Student: The target is a bacterial DUF7716 domain-containing protein: MNSANFKHKIYLIEDFIQLVKQKIERSEKYDPTFFYAIYTKEDSLFLGQKILISNTVSVSDDDSEIYPEDVIAHRFSYSCSDENIQDVIDLAIQQKPNATDGELVHALNHYLEKDNFLDLN

The starting antibody Fv is: VH: QVQLQQSGAELVKPGASVKLSCTPSGFPLTGRPMQWVKQRPEQGLEWIGRIVPRYGEIKYDPKFQGKATITADTSSNTAYLQLSSLTSEDTAVYYCASNKYPGYGGSFFYYWGQGTTVTVSS VL: DIEMTQSPSSLGVSVGEKVTMSCKSSQNLLDEQKGKNRLAWYQQKPGQSPKLLIYWASTRYSGVPDRFTGTGSGTDFTLTISSVKAEDLAVYYCQQGYKVRATFGAGTKLELK

Predicted complex (target, then binder):
Amino acid sequence: MNSANFKHKIYLIEDFIQLVKQKIERSEKYDPTFFYAIYTKEDSLFLGQKILISNTVSVSDDDSEIYPEDVIAHRFSYSCSDENIQDVIDLAIQQKPNATDGELVHALNHYLEKDNFLDLN
Amino acid sequence: QVQLQQSGAELVKPGASVKLSCTPSGFPLTGRPMQWVKQRPEQGLEWIGRIVPRYGEIKYDPKFQGKATITADTSSNTAYLQLSSLTSEDTAVYYCASNKYPGYGGSFFYYWGQGTTVTVSS
Amino acid sequence: DIEMTQSPSSLGVSVGEKVTMSCKSSQNLLDEQKGKNRLAWYQQKPGQSPKLLIYWASTRYSGVPDRFTGTGSGTDFTLTISSVKAEDLAVYYCQQGYKVRATFGAGTKLELK
């Protein structure tokens, strides 16, 4: 993808992970239109889960958080940032190039829970 | 396992400036907001502001506008709090704090640095 | 600004007593999308950094003993220590996380009688 048309869509988490592995959901140059966040309806991540990819949270003039309209409309909640999933998946694939989608989801949950990276070896 | 390592104590004169640092271990600075909190001796906690380094967003409590400057250097994985035109009212312990959950709005302060004591002596 | 009012400012207690302290906010802290209240409690022992005890009004942080219980909703919140231990002697702060600009209560100091 050479534009930010991947946003405002619901994915199965494993399908979005394929985009992340291929790095096609991010720009090589600084381009804020590629910034995104991951939204879920559950407290943890799992295979087959539907996730919403949308814009980042913004802040109003009165210091309130403003969630994207599609997030509100579909009643999703914030899960993690683009950088979080990008860093976790990149490191996991570097450790284990043939990591399964299950292992990748587990690594991401570990990072979000423990604030460190899972060793897949 | 997560630690926020803060710079050492500062003894400074009125009118000077000081720059405090906070370096997380176990995660990149860009992964979540970094907050700053002031506590004067035997007093409560005052939120100074926060930075969201990934998006370059900074917010201050109005009380600290012009007093505090929050920056981040992602290459050194370090956030900074600069205090200018120091007076005795700036004598305090300054904490950095971050969220555990990597949310943009980050509501709660899960991790706290050890604090940096700034003493402004006349 | 969301004002946070804690009471009492201090409490004298004996080891083993039940302790209750109050935190009131000037506005409703319910996050309607999450269905949870954006309130936290912190413990600060002398010479130490604050430590998170309770978040989302009633969820204990990892490693926090069962004797600490957070309750309440909307604008009225309570921290209860069911049987005080000597190690619980500290200042307890509530904090609203509803706005980006966080505000803290003035604290409740727990002291031995």

Tutor: All structures and changes in binding here are computed, not measured.

Student: Trial 1 is VH G105R, numbering sequentially along each chain. The backbone of this CDR-H3 glycine hydrogen-bonds to the target's Glu65. Good or bad for binding?

Tutor: Bad, by the prediction, so we keep glycine. The variant has no reliable pose to inspect. Arginine might seem a natural partner for glutamate, but it may fit poorly here. I'll mark binder residues VH or VL; the rest are the target's.

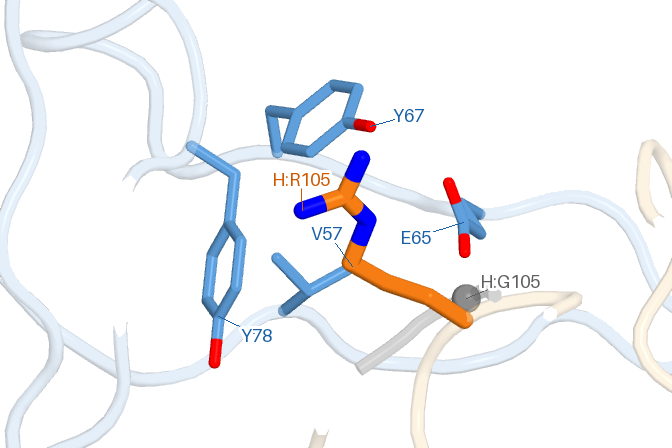
VH G105R near Glu65 and Tyr78, with the old side chain gray, the new one orange and target residues blue. Here and below, any dashes link polar atoms that lie close in one sampled model; only those that persist from model to model count as bonds in the text.

Student: Trial 2 combines VH R32Y, Y55R and K59Y. VH Arg32 and VH Lys59 form salt bridges with Asp115 and Asp63, respectively. VH Tyr55 rests against Phe35 and Thr56 and hydrogen-bonds to Asp82. Would these mutations make the binder better?

Tutor: Probably not; it looks far worse, and its placement is uncertain. Losing both charge pairs and the aromatic contact could be costly, though I can't separate the effects.

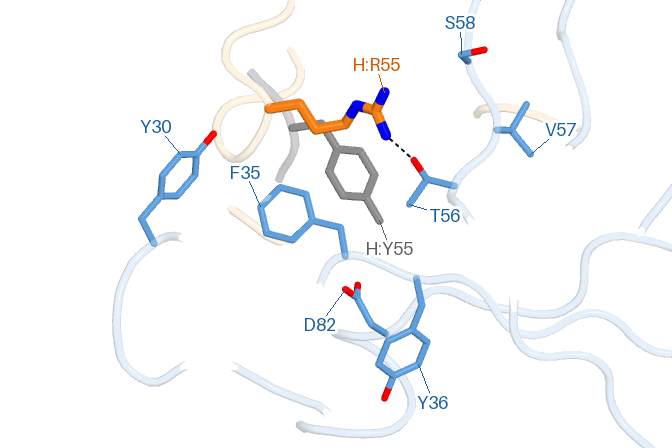
VH Y55R beside Phe35, Thr56 and Asp82.

Student: Trial 3 tries VH G105Q, at the glycine bonded to Glu65. Which direction does binding move?

Tutor: Nowhere; the prediction stays about flat, and we keep the starting design. Glutamine lies against Tyr78, but the Glu65 bond disappears, as do VH Lys59's close packing with Asp63 and VH Lys100's bond to the Glu113 backbone. Gains and losses may cancel.

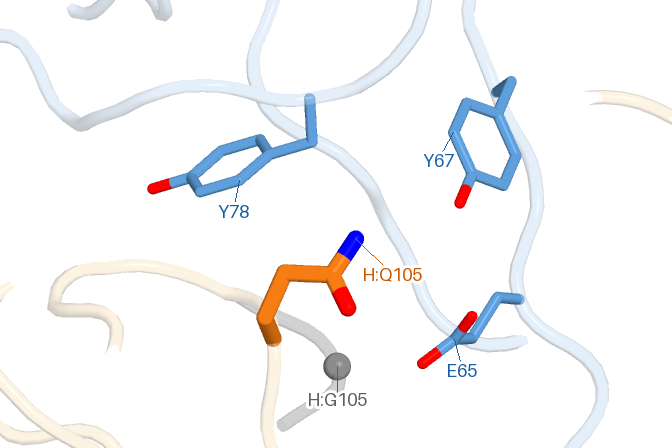
VH G105Q with Glu65, Tyr67 and Tyr78.

Student: Trial 4 pairs VH R54V with VL R101N. VH Arg54 lies against Phe35 and forms salt bridges with Asp82 and Glu83, while VL Arg101 pairs with Asp63. Does the variant retain, exceed or fall short of the working design's binding?

Tutor: It is predicted to fall far short, with no dependable pose. Both replacements are short and neutral, which probably leaves those acids without their partners.

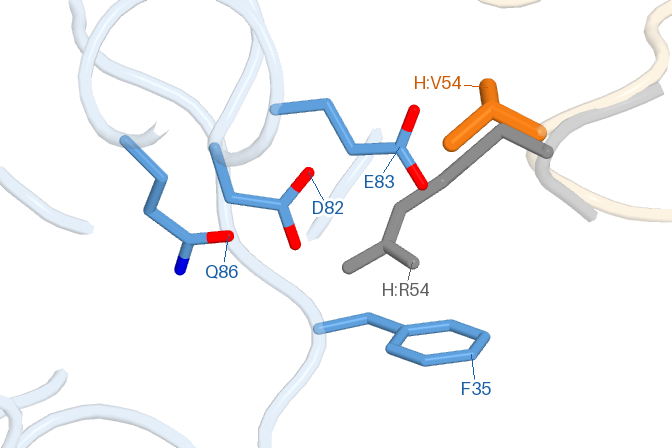
VH R54V near Phe35, Asp82 and Glu83.

Student: Trial 5 is VH K59R with VH G105P. The lysine pairs with Asp63, and the glycine bonds to Glu65. Do you estimate that binding improves, suffers or holds?

Tutor: It likely improves, and this becomes the working design. VH Arg59 keeps the salt bridge, contacts Val59 and hydrogen-bonds to the backbone of Val59 and Ser60. VH Pro105 only grazes Glu65. Elsewhere, VH Gly31 gains a backbone bond to Glu83, and VH Pro102 loses its packing with Leu112. Arginine's broad tip can donate several hydrogen bonds, and proline may steady the loop, so either could be responsible.

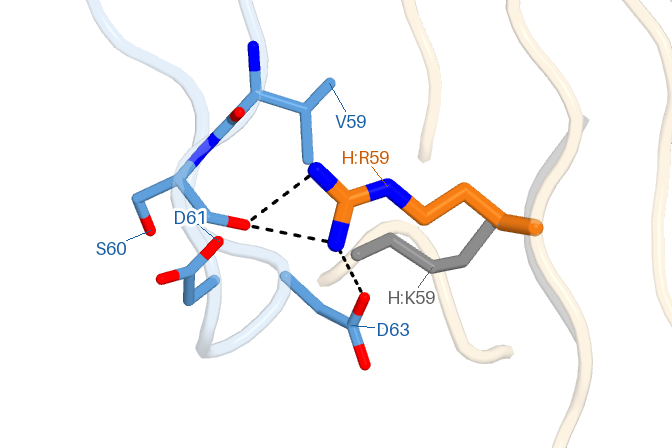
VH K59R alongside Val59, Ser60 and Asp63.

Student: Trial 6 makes VH P102M and P105K. VH Pro102 now sits against Cys80, while VH Pro105 brushes Glu65. Is binding impaired?

Tutor: Yes, impaired in the model, so both prolines stay. Methionine reaches Tyr78 and Ser81, and lysine lies along Glu65 with a backbone hydrogen bond to it. These contacts don't explain the decline; perhaps the loop's shape changes unfavorably.

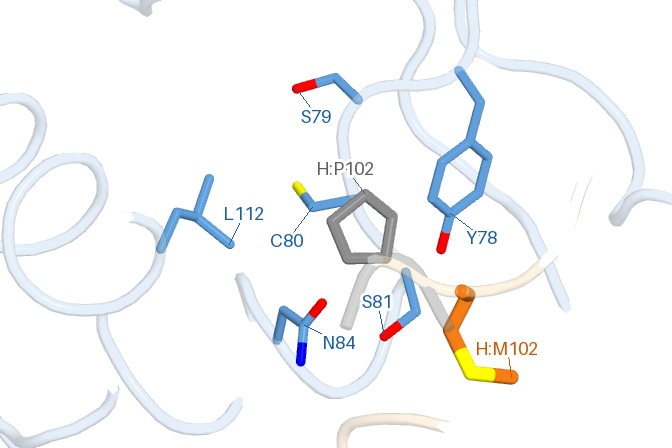
VH P102M among Tyr78, Cys80 and Ser81.

Student: Trial 7 is VH R54N with VL K99R. VH Arg54 bridges Asp82 and Glu83. VL Lys99 pairs with Asp62, bonds to its backbone and touches Asp63. Good or bad for binding?

Tutor: Very bad, as computed, and no trustworthy pose emerges. The VL mutation preserves charge, so I suspect the neutral asparagine more, but neither is tested alone.

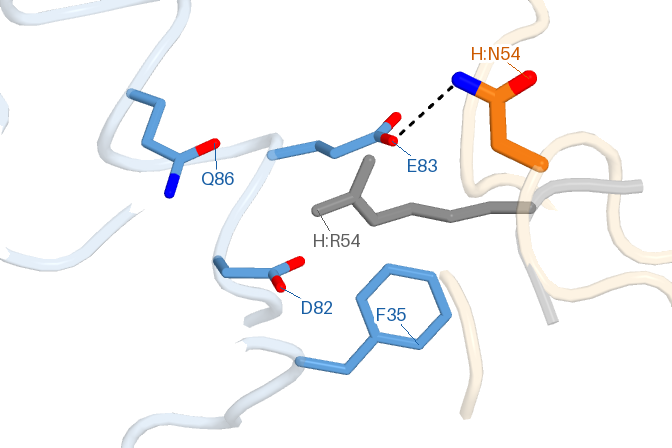
VH R54N with Phe35, Asp82 and Glu83.

Student: Trial 8 is VH R54K alone, replacing that arginine beside Phe35, Asp82 and Glu83. Would it make the binder better?

Tutor: Probably not; it looks essentially unchanged, so arginine stays. Lysine keeps the salt bridges and the Phe35 contact, and adds a backbone bond to Tyr30. VH Tyr101 picks up Leu112, while VH Tyr55 loses its bond to Asp82. A long, positive side chain seems to be what this site needs.

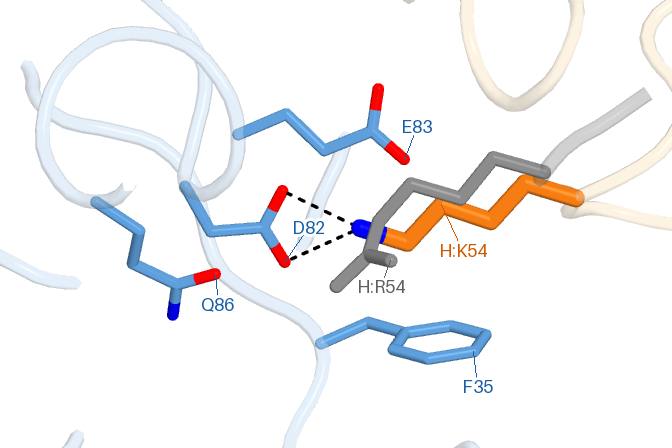
VH R54K near Phe35, Asp82 and Glu83.

Student: Trial 9 combines VH R54N, R59W and K100V. VH Arg54 pairs with Asp82 and Glu83, VH Arg59 holds Asp63, Val59 and Ser60, and VH Lys100 bonds to the Glu113 backbone. Which way does binding move?

Tutor: Sharply downward in the prediction, with no convincing pose. Stripping three positive charges from a binder facing so acidic a surface is the likely cause.

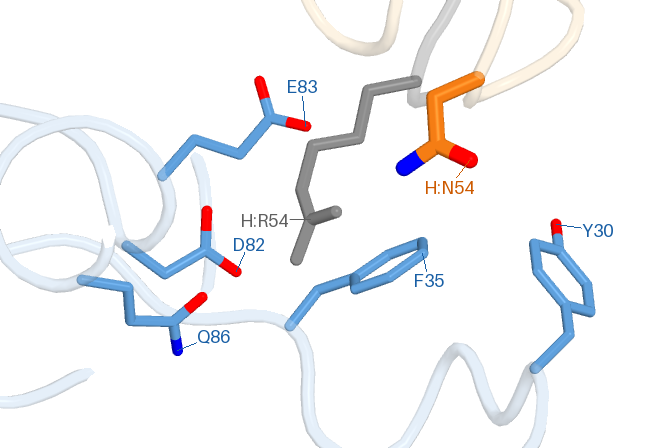
VH R54N near Asp82 and Glu83, with the variant laid onto the earlier design's pose.

Student: Trial 10 has VH R54L, E57L and R59K. The arginines make the same contacts as before, and VH Glu57 lightly touches Val59. Does it match, beat or trail the working design?

Tutor: It is expected to trail by a wide margin, and its pose is unresolved. Leucine at VH 54 cannot form salt bridges, and lysine at VH 59 may give up arginine's bonds to the target backbone. The part played by VH E57L is unclear.

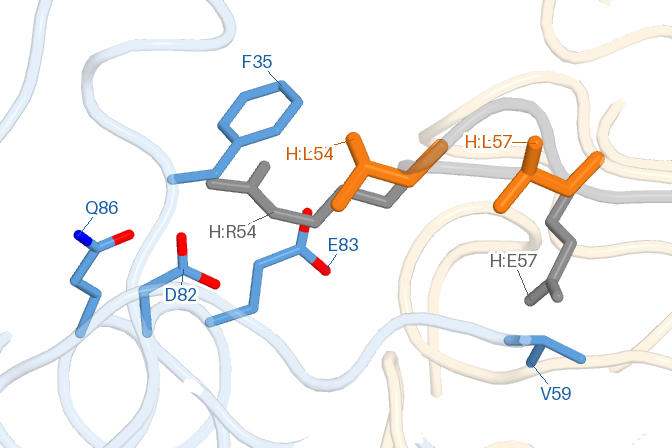
VH R54L and E57L with Phe35, Val59, Asp82 and Glu83.

Student: Trial 11 pairs VH Y55R with VL V100N. The tyrosine contacts Phe35, Thr56 and Asp82. The valine nestles against Val59 and Asp63, bonding backbone to backbone with the latter. Does binding improve, suffer or hold?

Tutor: It likely suffers badly; the model cannot place this variant with confidence. Both mutations put strongly polar groups where a ring or a nonpolar side chain meets the target. Extra positive charge apparently isn't useful everywhere.

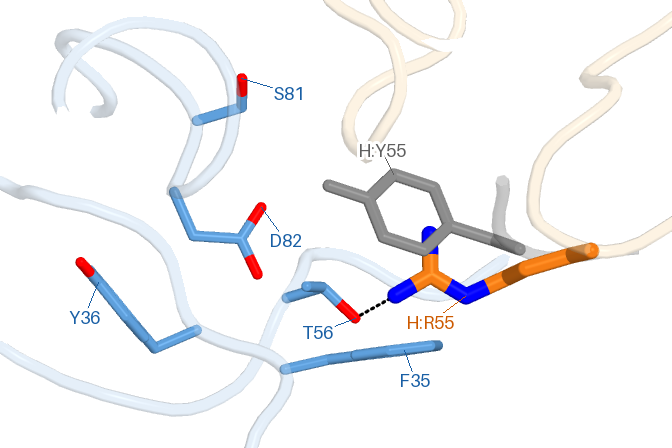
VH Y55R near Phe35, Thr56 and Asp82.

Student: Trial 12 is VH G106K, at a glycine that only skims Glu65. Is binding impaired?

Tutor: Yes, the prediction is weaker, so glycine stays. Lysine lies against Glu65 and makes a backbone bond to it, but no salt bridge. The contacts leave the loss unexplained, though the loop may need glycine's flexibility.

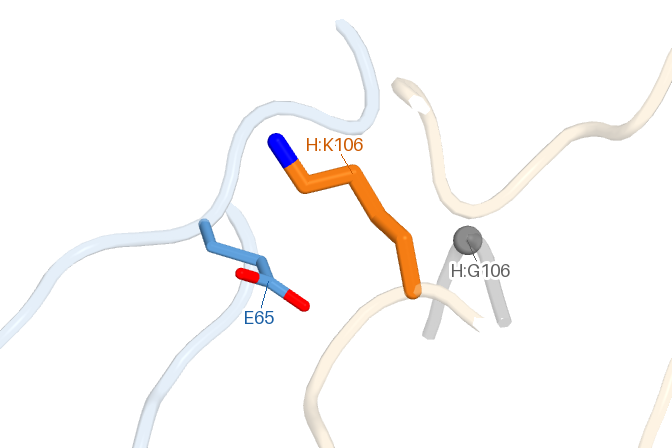
VH G106K beside Glu65.

Student: Trial 13 is VL Q33L. This CDR-L1 glutamine hydrogen-bonds to the backbone of Phe76. Good or bad for binding?

Tutor: Good, according to the model, and leucine joins the working design. It gives up that bond and settles against Tyr67 and Arg75, while VH Pro105 gains contact with Val57. Covering the tyrosine ring and arginine's hydrocarbon stem is probably worth more than the polar bond.

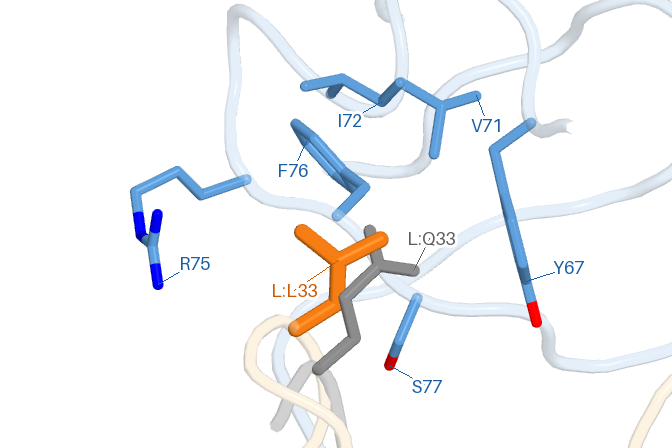
VL Q33L among Tyr67, Arg75 and Phe76.

Student: Trial 14 combines VH Y55F, Y101K and P102G. VH Tyr55 lies against Phe35 and Thr56 and bonds to Asp82. VH Tyr101 grazes Tyr78 and Ser79, as does VH Pro102, which also brushes Cys80, Asn84 and Leu112. Would these make the binder better?

Tutor: Probably, yes, and all three carry forward. Phenylalanine keeps the Phe35 and Thr56 contacts without the Asp82 bond, suggesting the hydroxyl is dispensable. VH Lys101 comes loosely near Ser79, Asn84, Leu112 and Asp115, and VH Gly102 near Tyr78 and Asn84. VH Arg54 adds a backbone bond to Tyr30. Added charge or a more relaxed loop might help, but no single mutation can take the credit.

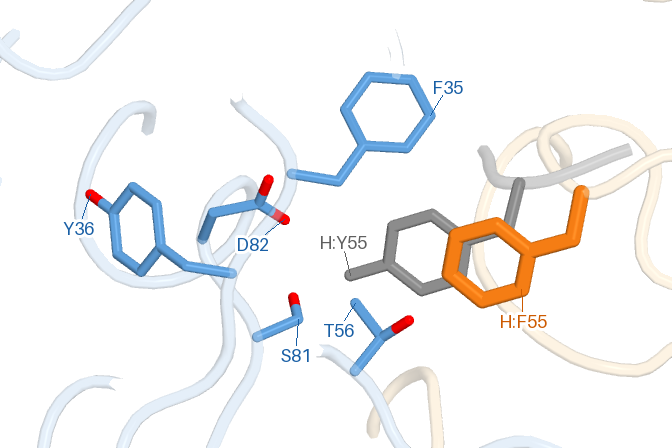
VH Y55F beside Phe35, Thr56 and Asp82.

Student: Trial 15 makes VH G26S, R54I and Y104A. VH Gly26 has no steady contact, VH Arg54 engages Tyr30, Phe35, Asp82 and Glu83, and VH Tyr104 leans on Val57 and Glu65. Which direction does binding move?

Tutor: Steeply downward, as modelled. Serine just brushes Asp115, isoleucine hardly reaches Glu83, and alanine meets Tyr78 instead of the tyrosine's partners. The lost salt bridges and the lost ring could both matter.

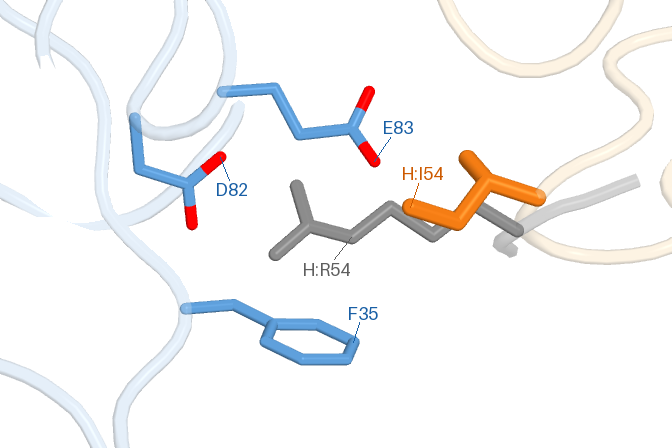
VH R54I with Phe35, Asp82 and Glu83.

Student: Trial 16 is VH Y104R and P105E with VL L33I. VH Tyr104 contacts Val57 and Glu65, VH Pro105 now rests on Tyr78, and VL Leu33 touches Tyr67, Arg75 and Ser77. Does it retain, exceed or fall short of the working design's binding?

Tutor: It falls short in the prediction. Neither new charged residue finds a steady contact, and isoleucine keeps only Arg75. Lost packing in both loops is a plausible reason.

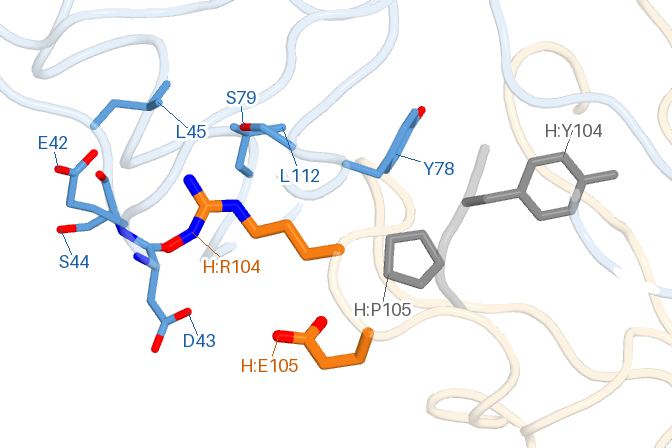
VH Y104R and P105E with Asp43, Tyr78 and Leu112, the old binder laid onto the new pose.

Student: Which design is best overall?

Tutor: The one from trial 14, carrying VH Y55F, K59R, Y101K, P102G and G105P, plus VL Q33L. It is predicted to bind far better than the start, with a confidently modelled interface.

Its sequence is: VH: QVQLQQSGAELVKPGASVKLSCTPSGFPLTGRPMQWVKQRPEQGLEWIGRIVPRFGEIRYDPKFQGKATITADTSSNTAYLQLSSLTSEDTAVYYCASNKKGGYPGSFFYYWGQGTTVTVSS VL: DIEMTQSPSSLGVSVGEKVTMSCKSSQNLLDELKGKNRLAWYQQKPGQSPKLLIYWASTRYSGVPDRFTGTGSGTDFTLTISSVKAEDLAVYYCQQGYKVRATFGAGTKLELK

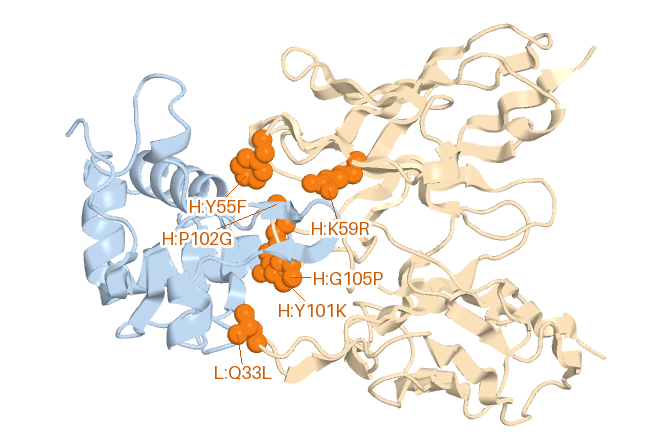
The whole final complex, with the target pale blue, the binder pale orange and side chains that differ from the start as orange spheres.

Student: What does this target want from a binder?

Tutor: The predictions favor positive side chains that reach its acids. VH 54 suits arginine or lysine for Asp82 and Glu83; every neutral replacement fares far worse, though always alongside other mutations. Arginine at VH 59 holds Asp63 and the neighboring backbone. VH Arg32 pairs with Asp115, VL Lys99 with Asp62, VL Arg38 with Glu65 and VL Lys36 with Asp43, although those last two are never varied.

Between the charges, the predictions favor close packing: an aromatic ring at VH 55 against Phe35, tyrosine at VH 104 against Val57, valine at VL 100 against Val59, and leucine at VL 33 against Tyr67 and Arg75, the only gain traced to a single mutation. They favor compact residues at VH 105 and 106, here proline and glycine. Avoid neutralizing the salt bridges, trading the aromatic rings for charges, or adding long basic side chains at VH 105 or 106 just because Glu65 is close.